# Refining an Antibody Against Cytochrome b561

The target is cytochrome b561 from Pseudomonadaceae, possibly a single domain of it: MYRSHAHIAAENPQRLIKRLCNHWRHKFPVQLDEQGGAIELPLGNCNLRIAEGHVDAQLASADQEQLQRLQTVVADHLLRMAGDEPLSIDWQS

The starting binder is an antibody Fv of 227 residues: VH: QVQLQESGPGLVKPSQTLSLTCSFSGFSLSDPDDGVGWIRQPSGKGLEWLAHINYEDKKFYNPSLKSRLTISKDTSKNQVSLKITSVTAADTAVYFCAHLFTMFMYFDYWGQGTLVTVSS VL: DIQMTQSTSSLSASVGDRVTITCRASQSISNYLNWYQQKPGKAVKLLIYYASYLHSGVPSRFSGSGSGTDYTLTISSLQQEDFATYFCQQGYNLPLTFGQGTKLEIK

The predicted pose of the binder on its target:
Amino acid sequence: MYRSHAHIAAENPQRLIKRLCNHWRHKFPVQLDEQGGAIELPLGNCNLRIAEGHVDAQLASADQEQLQRLQTVVADHLLRMAGDEPLSIDWQS
Amino acid sequence: QVQLQESGPGLVKPSQTLSLTCSFSGFSLSDPDDGVGWIRQPSGKGLEWLAHINYEDKKFYNPSLKSRLTISKDTSKNQVSLKITSVTAADTAVYFCAHLFTMFMYFDYWGQGTLVTVSS
Amino acid sequence: DIQMTQSTSSLSASVGDRVTITCRASQSISNYLNWYQQKPGKAVKLLIYYASYLHSGVPSRFSGSGSGTDYTLTISSLQQEDFATYFCQQGYNLPLTFGQGTKLEIK
């Protein structure tokens, strides 16, 4: 199992997580509560937790290539869900 | 409900430019998951991907035809267009447009197709 | 470019049969393998994506399996409406490429 994480500064972490989870819940299994969201993608698992002023994102995949694709997919969607807000997403192992 | 429909000229003479339009509804091509692609099928033959365009207006072409292809979108009209220059008989096919889900690069909704014949 | 090969171009079967259709990629495609059904006069339908995931509205008698270079579409109990041509397609790298198709005919 290959893992990565990012600590993403955001003006409204809860709204960002909610928008992403609601976007995917009609295609993929999603759990969403007041503390975060969990999305089970075929590429791997995406866990998003609310921290003060941040989203803590944790990704896990069966292989490194899948993880790299998952990183790209999640980052692209978070950037879109943020609208005009600039996000800095730096994936770390 | 996602729907796509192709329109095109039916008959085109060799060396001319083939112009196709895809009109769609049920999505707006504004989402990172969304693209629109063009696929063709010569009579009795397989499917060939030609091009697709994503929500950011990024364009992707089959290298075997790249110099002849131009894809574009008009978001206000929910339309995507494809031009193929310098056509030959080898370009005779049914042409489909389809919605592309970009995470896995699959085409989940297709138009009915439009036949284009290249003939003198 | 990644070539997709469906070794069987035509297959005869009867209603109720278990049918398998195979697809081979010229290199590993990491489960980026999609299956489509085409009938004359009808829009092409997506059946299976990412090797084994059933697209919404597709009957559960359809399933996909495989990994690496070798992939299989299975129809567990063939129905009258399943007689069609089936295509695999890789979504791993551009250009996107399709197998040549397998036509499933009534025996």

The site comprises target helix residues His23, Trp24, Glu65, Gln66, Arg69, Val73, Asp76, His77 and Arg80, and loop residues Lys27, Phe28, Pro42 and Leu43. Antibody residues are labelled heavy-chain or light-chain and numbered sequentially along each chain. All structures and binding effects here are model predictions, not experimental findings.

Each trial modifies the current lead, the best design so far, and is compared with it. Replacements are carried forward only when they produce a new lead.

## The heavy-chain loops and the Pro42 patch

Trial 1 changes heavy-chain Ser30 to Asp and heavy-chain Phe104 to Leu. The variant is predicted to bind more tightly and becomes the current lead. In CDR-H1, Asp30 keeps the backbone hydrogen bond to target Arg80, while in CDR-H3, Leu104 rests on target Pro42 and Leu43 as the ring did. A negative charge near arginine or a better-fitting hydrophobe may help, but the unchanged contacts do not settle which.

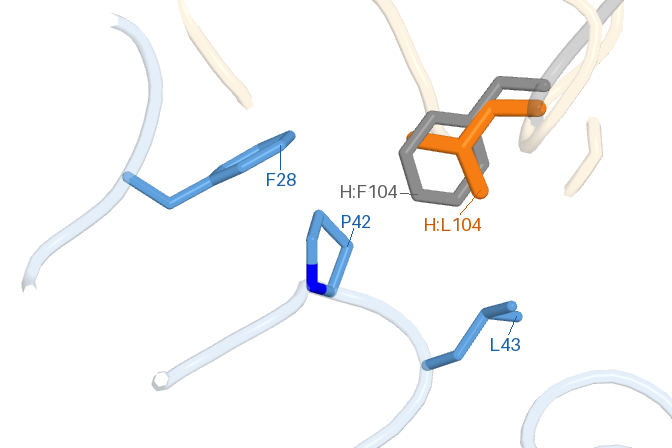
Heavy-chain Phe104 to Leu, with the old side chain gray, the new one orange, and target Phe28, Pro42 and Leu43 blue. These views use one predicted model apiece and draw its polar contacts as dashes; the text goes by what most predictions agree on, which may be fewer bonds.

Trial 2 changes heavy-chain Pro32 to Ile, which outperforms in silico and is carried forward. Proline lies against target His77 and Arg80. Isoleucine keeps both and reaches Asp76, and heavy-chain Tyr55 now also meets Arg80. The branched side chain probably covers this helical surface better than the compact proline ring.

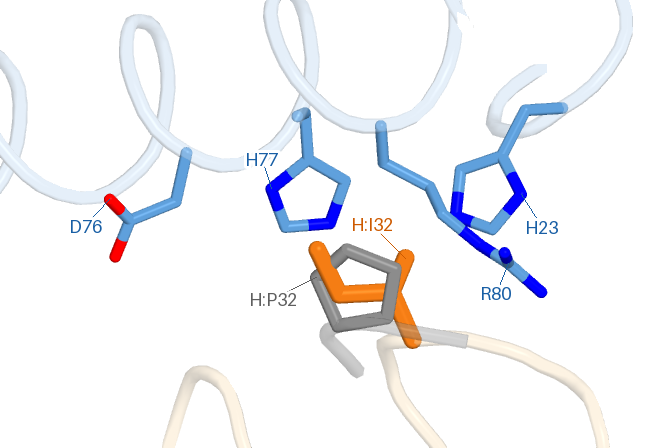
Heavy-chain Pro32 to Ile beside target His23, Asp76, His77 and Arg80.

Trial 3 combines heavy-chain Leu104 to Ile with light-chain Tyr50 to Thr. The pair is expected to reduce affinity. Ile104 retains target Pro42 and Leu43, but Thr50 in CDR-L2 keeps only Pro42, giving up the tyrosine's contact with Leu43 and hydrogen bond to Gln66. Light-chain Ser30 and Tyr32 gain contacts as light-chain Tyr92 loses some. Threonine's shorter reach is a plausible cause.

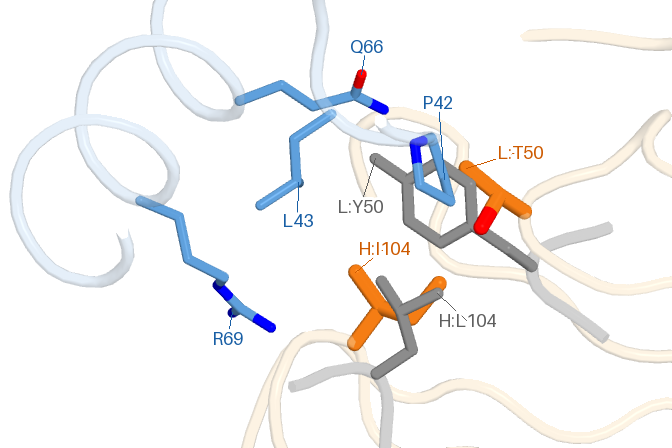
Heavy-chain Leu104 to Ile and light-chain Tyr50 to Thr near target Pro42, Leu43, Gln66 and Arg69.

## The surface around target Trp24 and His77

Trial 4 changes heavy-chain Ile32 to Tyr and heavy-chain Asp33 to Ile. The result is far inferior by the score. In the current lead, Asp33 hydrogen-bonds to target His23, Trp24 and His77, which an isoleucine side chain cannot do. The variant has no reliably modelled binding position, so its contacts are unknown.

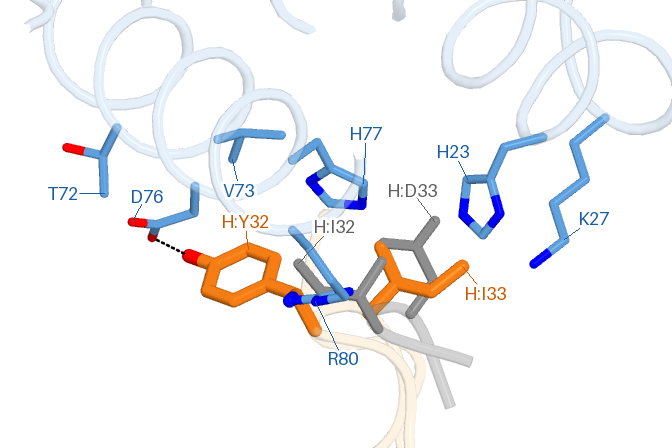
Heavy-chain Ile32 to Tyr and Asp33 to Ile near target His23, Lys27, His77 and Arg80.

Trial 5 pairs heavy-chain Ile32 to Tyr with heavy-chain Met103 to Phe. This design is predicted to bind much more weakly. Tyr32 stays on target His77 and Arg80 but trades Asp76 for His23 and Met81. Met103 in the current lead touches target Trp24, Leu41, Leu43 and Val73, and phenylalanine exchanges Leu41 for Phe28. The rigid rings may fit poorly, although the contacts alone do not explain so large a loss.

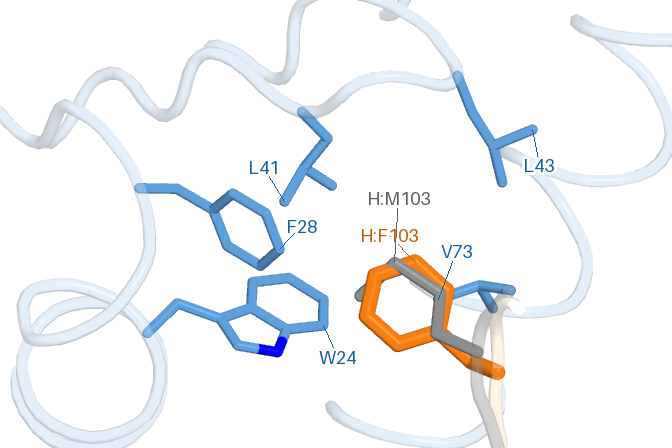
Heavy-chain Met103 to Phe among target Trp24, Phe28, Leu41, Leu43 and Val73.

Trial 6, heavy-chain Ile32 to Phe with light-chain Tyr53 to Phe, underperforms in silico. Phe53 still rests on target Pro42, while Phe32 leaves target Asp76 for His23 and Met81. Light-chain Tyr32 also loses target Leu43. Both aromatic replacements at heavy-chain position 32 shift the contacts in the same way, suggesting that a ring suits it poorly, though neither is tested alone.

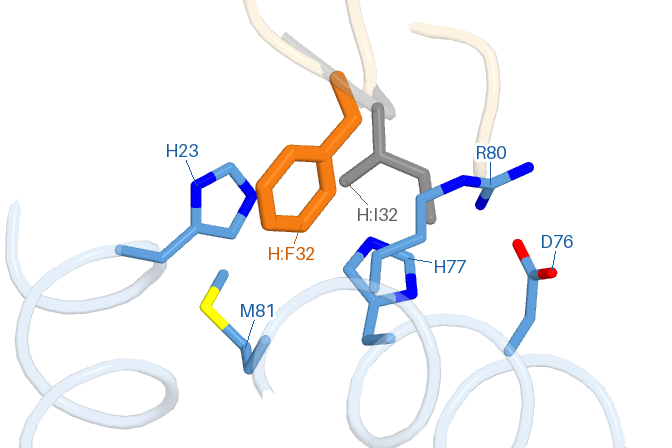
Heavy-chain Ile32 to Phe beside target His23, Asp76, His77, Arg80 and Met81.

## The Glu65 and histidine sides of the site

Trial 7 changes light-chain Tyr50 to Arg and light-chain Tyr92 to Asn, and a large drop in affinity is expected. Arg50 keeps the hydrogen bond to target Gln66 and forms a salt bridge with Glu65, but leaves Pro42 and Leu43. In CDR-L3, Tyr92 lies against and hydrogen-bonds to target Glu65 and Arg69, whereas asparagine only grazes Arg69. The antibody shifts, and heavy-chain Asp31 and Asp33 pair with target Lys27. The new salt bridges apparently cannot make up for the lost aromatic packing.

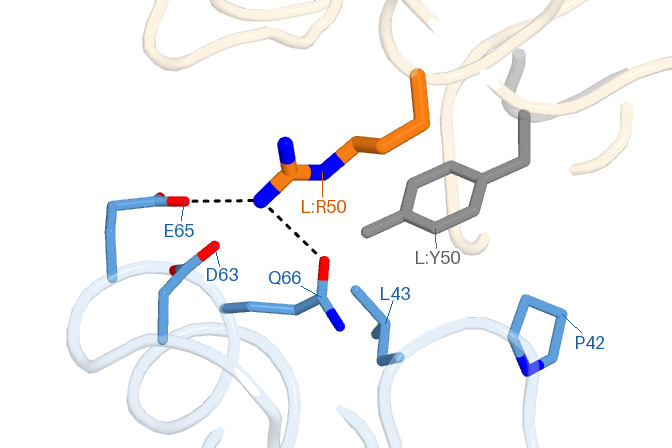
Light-chain Tyr50 to Arg near target Pro42, Leu43, Glu65 and Gln66.

Trial 8 changes heavy-chain Asp33 to His and heavy-chain Met103 to Leu. It underperforms heavily in silico, and the complex cannot be modelled with confidence. Leucine preserves methionine's hydrophobic character, while histidine puts a larger ring in place of the carboxylate facing target His23, Trp24 and His77. Chemistry therefore makes position 33 the likelier cause.

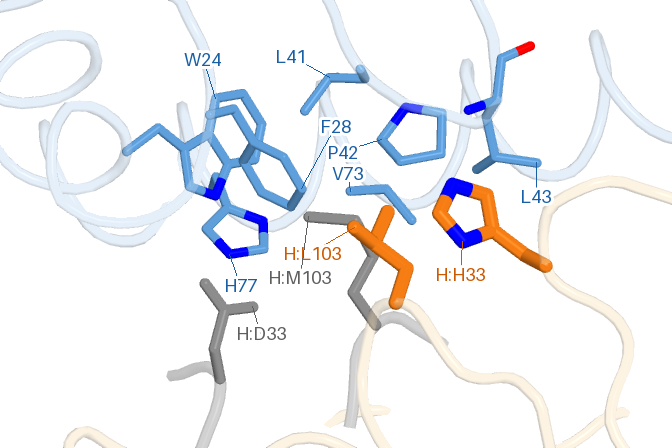
Heavy-chain Asp33 to His and Met103 to Leu near target Trp24, Phe28, Leu43, Val73 and His77.

Trial 9 combines heavy-chain Asp33 to Tyr with light-chain Tyr92 to Arg. Binding is predicted to be far weaker, and no dependable structure emerges. The replacements alter hydrogen-bonding groups on both sides of the site, and a bulky phenol seems a poor substitute for the short aspartate beside the target histidines.

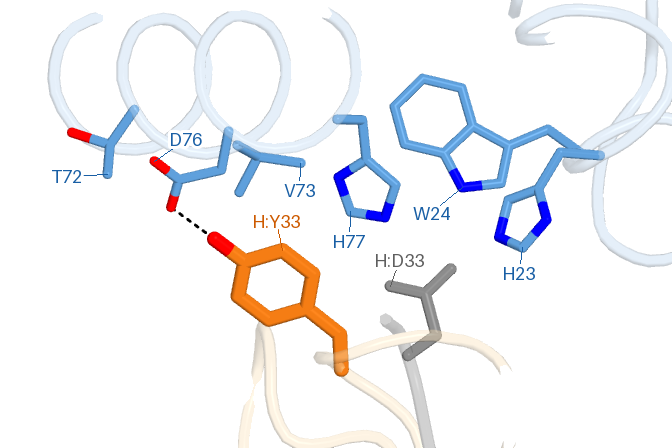
Heavy-chain Asp33 to Tyr near target His23, Trp24, Val73 and His77.

## CDR-H2 and the aromatic contacts

Trial 10 changes heavy-chain Glu56 to Lys. Predicted binding is essentially unchanged, and the current lead stays. Neither side chain makes a lasting contact with the target, which probably explains why this CDR-H2 position tolerates a charge reversal.

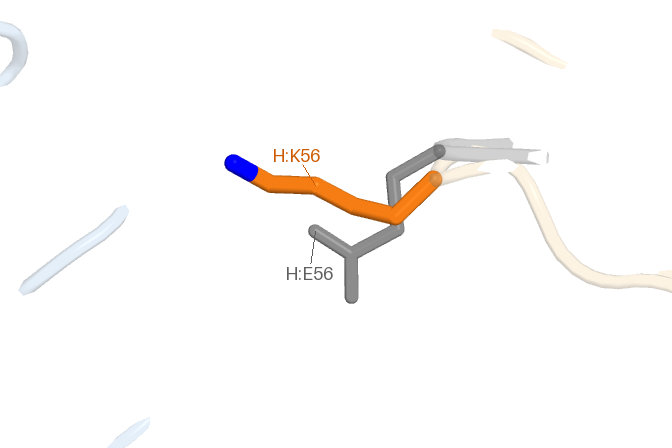
Heavy-chain Glu56 to Lys, with no target residue close enough to draw.

Trial 11 pairs heavy-chain Phe101 to Trp with light-chain Tyr92 to Pro. By the score, it is greatly inferior. Trp101 covers target Lys27 and Phe28 as phenylalanine does, but Pro92 loses the tyrosine's hold on target Glu65 and Arg69. Light-chain Ser30 picks up a hydrogen bond to Glu65, apparently too little to compensate. Proline may also distort CDR-L3, and a cost from the larger tryptophan cannot be excluded.

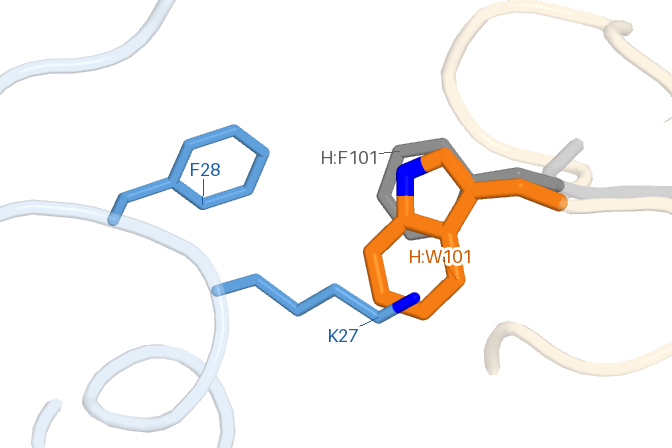
Heavy-chain Phe101 to Trp beside target Lys27 and Phe28.

Trial 12 changes heavy-chain Tyr55 to Glu and light-chain Tyr53 to Val, which together are expected to reduce affinity sharply. Glu55 stays against target Arg80 and adds a salt bridge, but Val53 no longer reaches target Pro42. Heavy-chain Met103 loses target Leu43, while heavy-chain Asp31 and Ile32 gain contact with target His23. As in trial 7, a new charge pair seems not to offset thinner packing around Pro42 and Leu43.

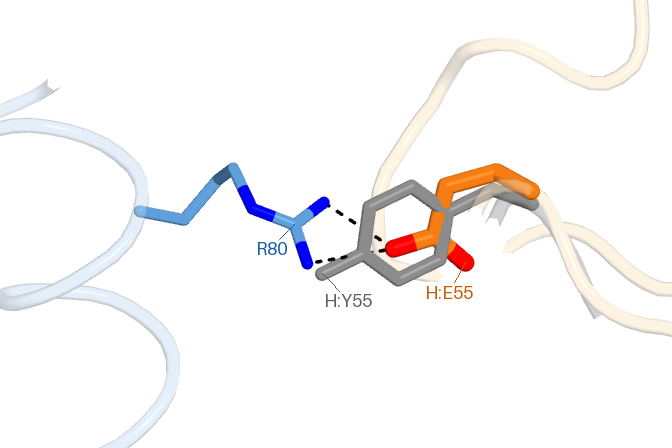
Heavy-chain Tyr55 to Glu beside target Arg80.

## CDR-H1 and the target histidines

Trial 13, heavy-chain Asp33 to Thr with light-chain Tyr50 to Val, is predicted to bind much more weakly. Its placement on the target is uncertain. Threonine lacks the charge that aspartate presents to the target histidines, and valine cannot supply the tyrosine's hydrogen bond to target Gln66, so either could contribute.

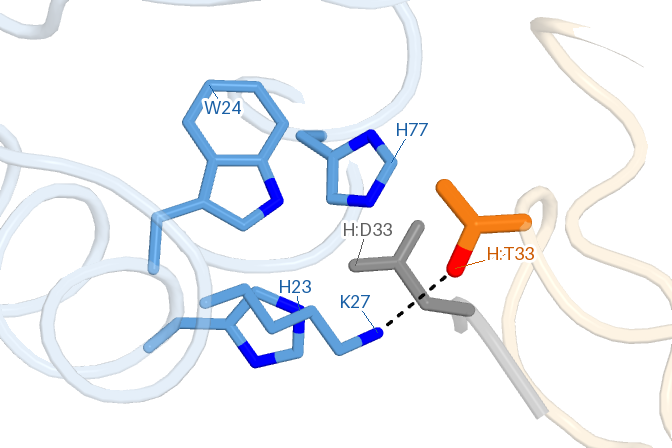
Heavy-chain Asp33 to Thr near target His23, Trp24, Lys27 and His77.

Trial 14 changes heavy-chain Ile32 to Gln and heavy-chain Asp33 to Asn. The variant underperforms by a wide margin in silico and yields no trustworthy binding geometry. Glutamine puts a polar amide where isoleucine lies along the target helix. Asparagine keeps aspartate's size but loses its charge and turns a hydrogen-bond acceptor into a donor, which may not suit target His23, Trp24 and His77.

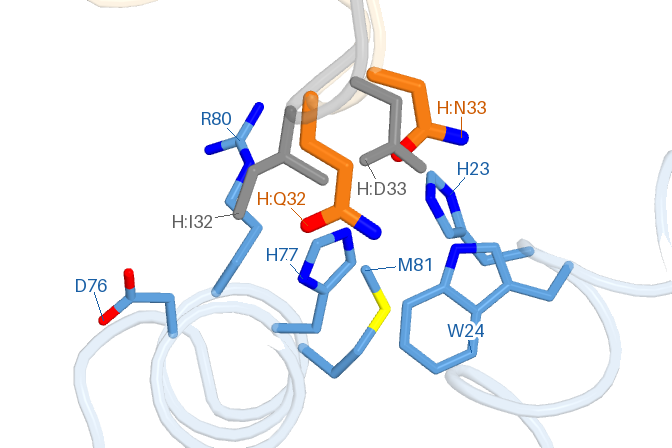
Heavy-chain Ile32 to Gln and Asp33 to Asn, overlaid on the earlier design's pose near target His23, Trp24, His77 and Arg80.

Trial 15 makes a single replacement, heavy-chain Asp33 to Thr. It is far inferior by the score, again without a reliable model of the complex. This replacement is thus enough by itself to cause a large predicted loss. A need for the carboxylate's hydrogen bonds to target His23, Trp24 and His77 would fit every variant tried here.

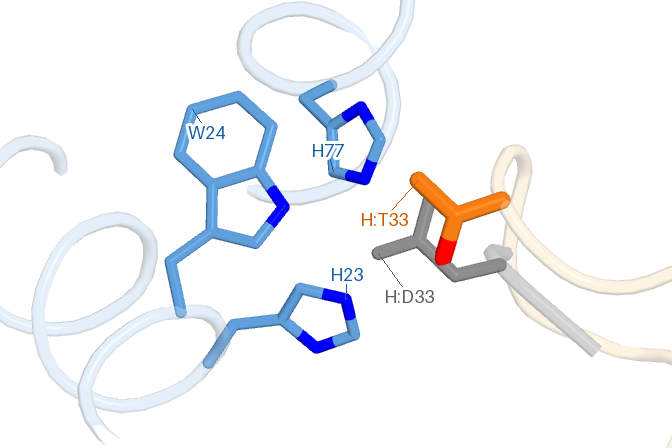
Heavy-chain Asp33 to Thr beside target His23, Trp24 and His77.

## The light-chain loops and CDR-H3

Trial 16 changes light-chain Tyr92 to Arg and light-chain Asn93 to Glu. It performs about as well as the current lead in silico and is not adopted. Arg92 substitutes a salt bridge with target Glu65 for the tyrosine's contacts, and Glu93 loses a glancing contact with target Arg69. Heavy-chain Met103 and light-chain Ser30 gain hydrogen bonds, while heavy-chain Ile32 and light-chain Tyr32 lose some packing. These effects appear to cancel, which also points to heavy-chain position 33 as the main liability in trial 9.

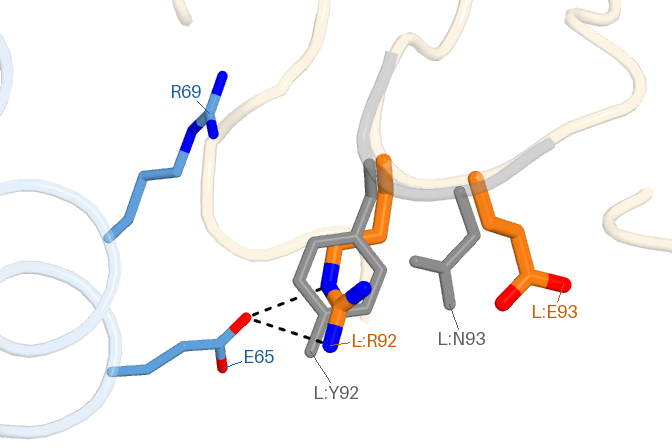
Light-chain Tyr92 to Arg and Asn93 to Glu beside target Glu65 and Arg69.

Trial 17 combines heavy-chain Met103 to Ile with light-chain His55 to Tyr. The pair is expected to enhance affinity, and the variant becomes the current lead. Ile103 keeps target Trp24 and Val73 and exchanges Leu41 and Leu43 for Phe28 and His77. Heavy-chain Asp31 and Asp33 also gain salt bridges with target Lys27. Light-chain position 55 has no stable target contact before or after, so the fit of the branched isoleucine is the likelier explanation, although the tyrosine could act indirectly.

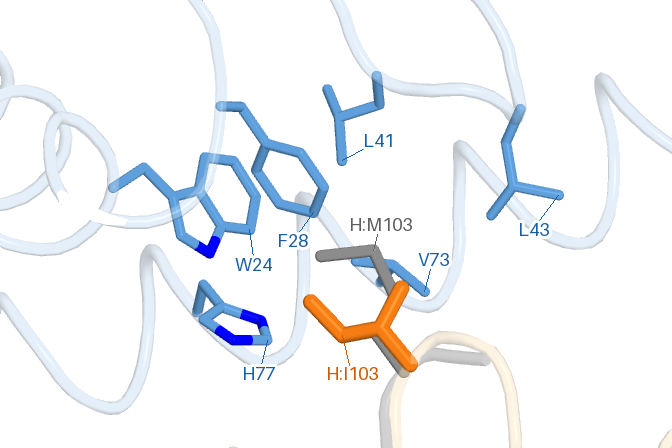
Heavy-chain Met103 to Ile among target Trp24, Phe28, Leu41, Leu43, Val73 and His77.

Trial 18 changes light-chain Tyr32 to His and light-chain Tyr50 to Arg. Much weaker binding is predicted, and the antibody cannot be placed with confidence. In the current lead, Tyr32 of CDR-L1 lies against target Leu43 and Arg69, while Tyr50 covers target Pro42 and Leu43 and hydrogen-bonds to Gln66. A smaller polar ring and a charged chain probably cover this nonpolar patch poorly.

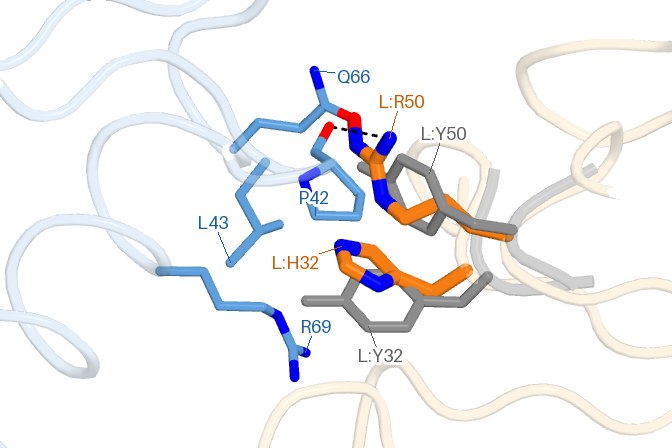
Light-chain Tyr32 to His and Tyr50 to Arg near target Pro42, Leu43, Gln66 and Arg69.

## The whole interface

The best design overall is the lead from trial 17: VH: QVQLQESGPGLVKPSQTLSLTCSFSGFSLDDIDDGVGWIRQPSGKGLEWLAHINYEDKKFYNPSLKSRLTISKDTSKNQVSLKITSVTAADTAVYFCAHLFTILMYFDYWGQGTLVTVSS VL: DIQMTQSTSSLSASVGDRVTITCRASQSISNYLNWYQQKPGKAVKLLIYYASYLYSGVPSRFSGSGSGTDYTLTISSLQQEDFATYFCQQGYNLPLTFGQGTKLEIK

It carries heavy-chain Ser30 to Asp, Pro32 to Ile, Met103 to Ile and Phe104 to Leu, together with light-chain His55 to Tyr. Its interface is modelled with confidence, and it is predicted to bind far more tightly than the starting antibody.

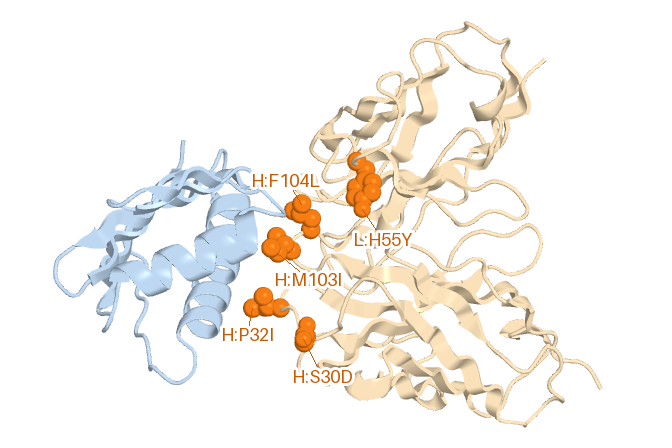
The final complex, with the target pale blue, the antibody pale orange, and side chains that differ from the start as orange spheres.

On the heavy chain, the predictions favor aspartate at position 33, where it hydrogen-bonds to target His23, Trp24 and His77 and pairs with Lys27. They also favor branched aliphatic side chains: Ile32 on target His77 and Arg80, Ile103 among target Trp24, Phe28, Val73 and His77, and Leu104 on target Pro42. Of these aliphatic replacements, only Ile32 shows its benefit in isolation. Heavy-chain Phe101 supplies a ring against target Lys27 and Phe28, as heavy-chain Tyr55 does against Arg80.

On the light chain, the predictions favor keeping tyrosines 32, 50 and 53 around target Pro42 and Leu43. Position 92 appears to need a side chain that engages target Glu65, either tyrosine or, alongside light-chain Glu93, arginine.

The predictions argue most clearly against replacing heavy-chain Asp33. On the weaker evidence of paired replacements, they also disfavor aromatic rings at heavy-chain position 32, asparagine or proline at light-chain position 92, and salt bridges gained at the expense of the tyrosine packing around target Pro42 and Leu43.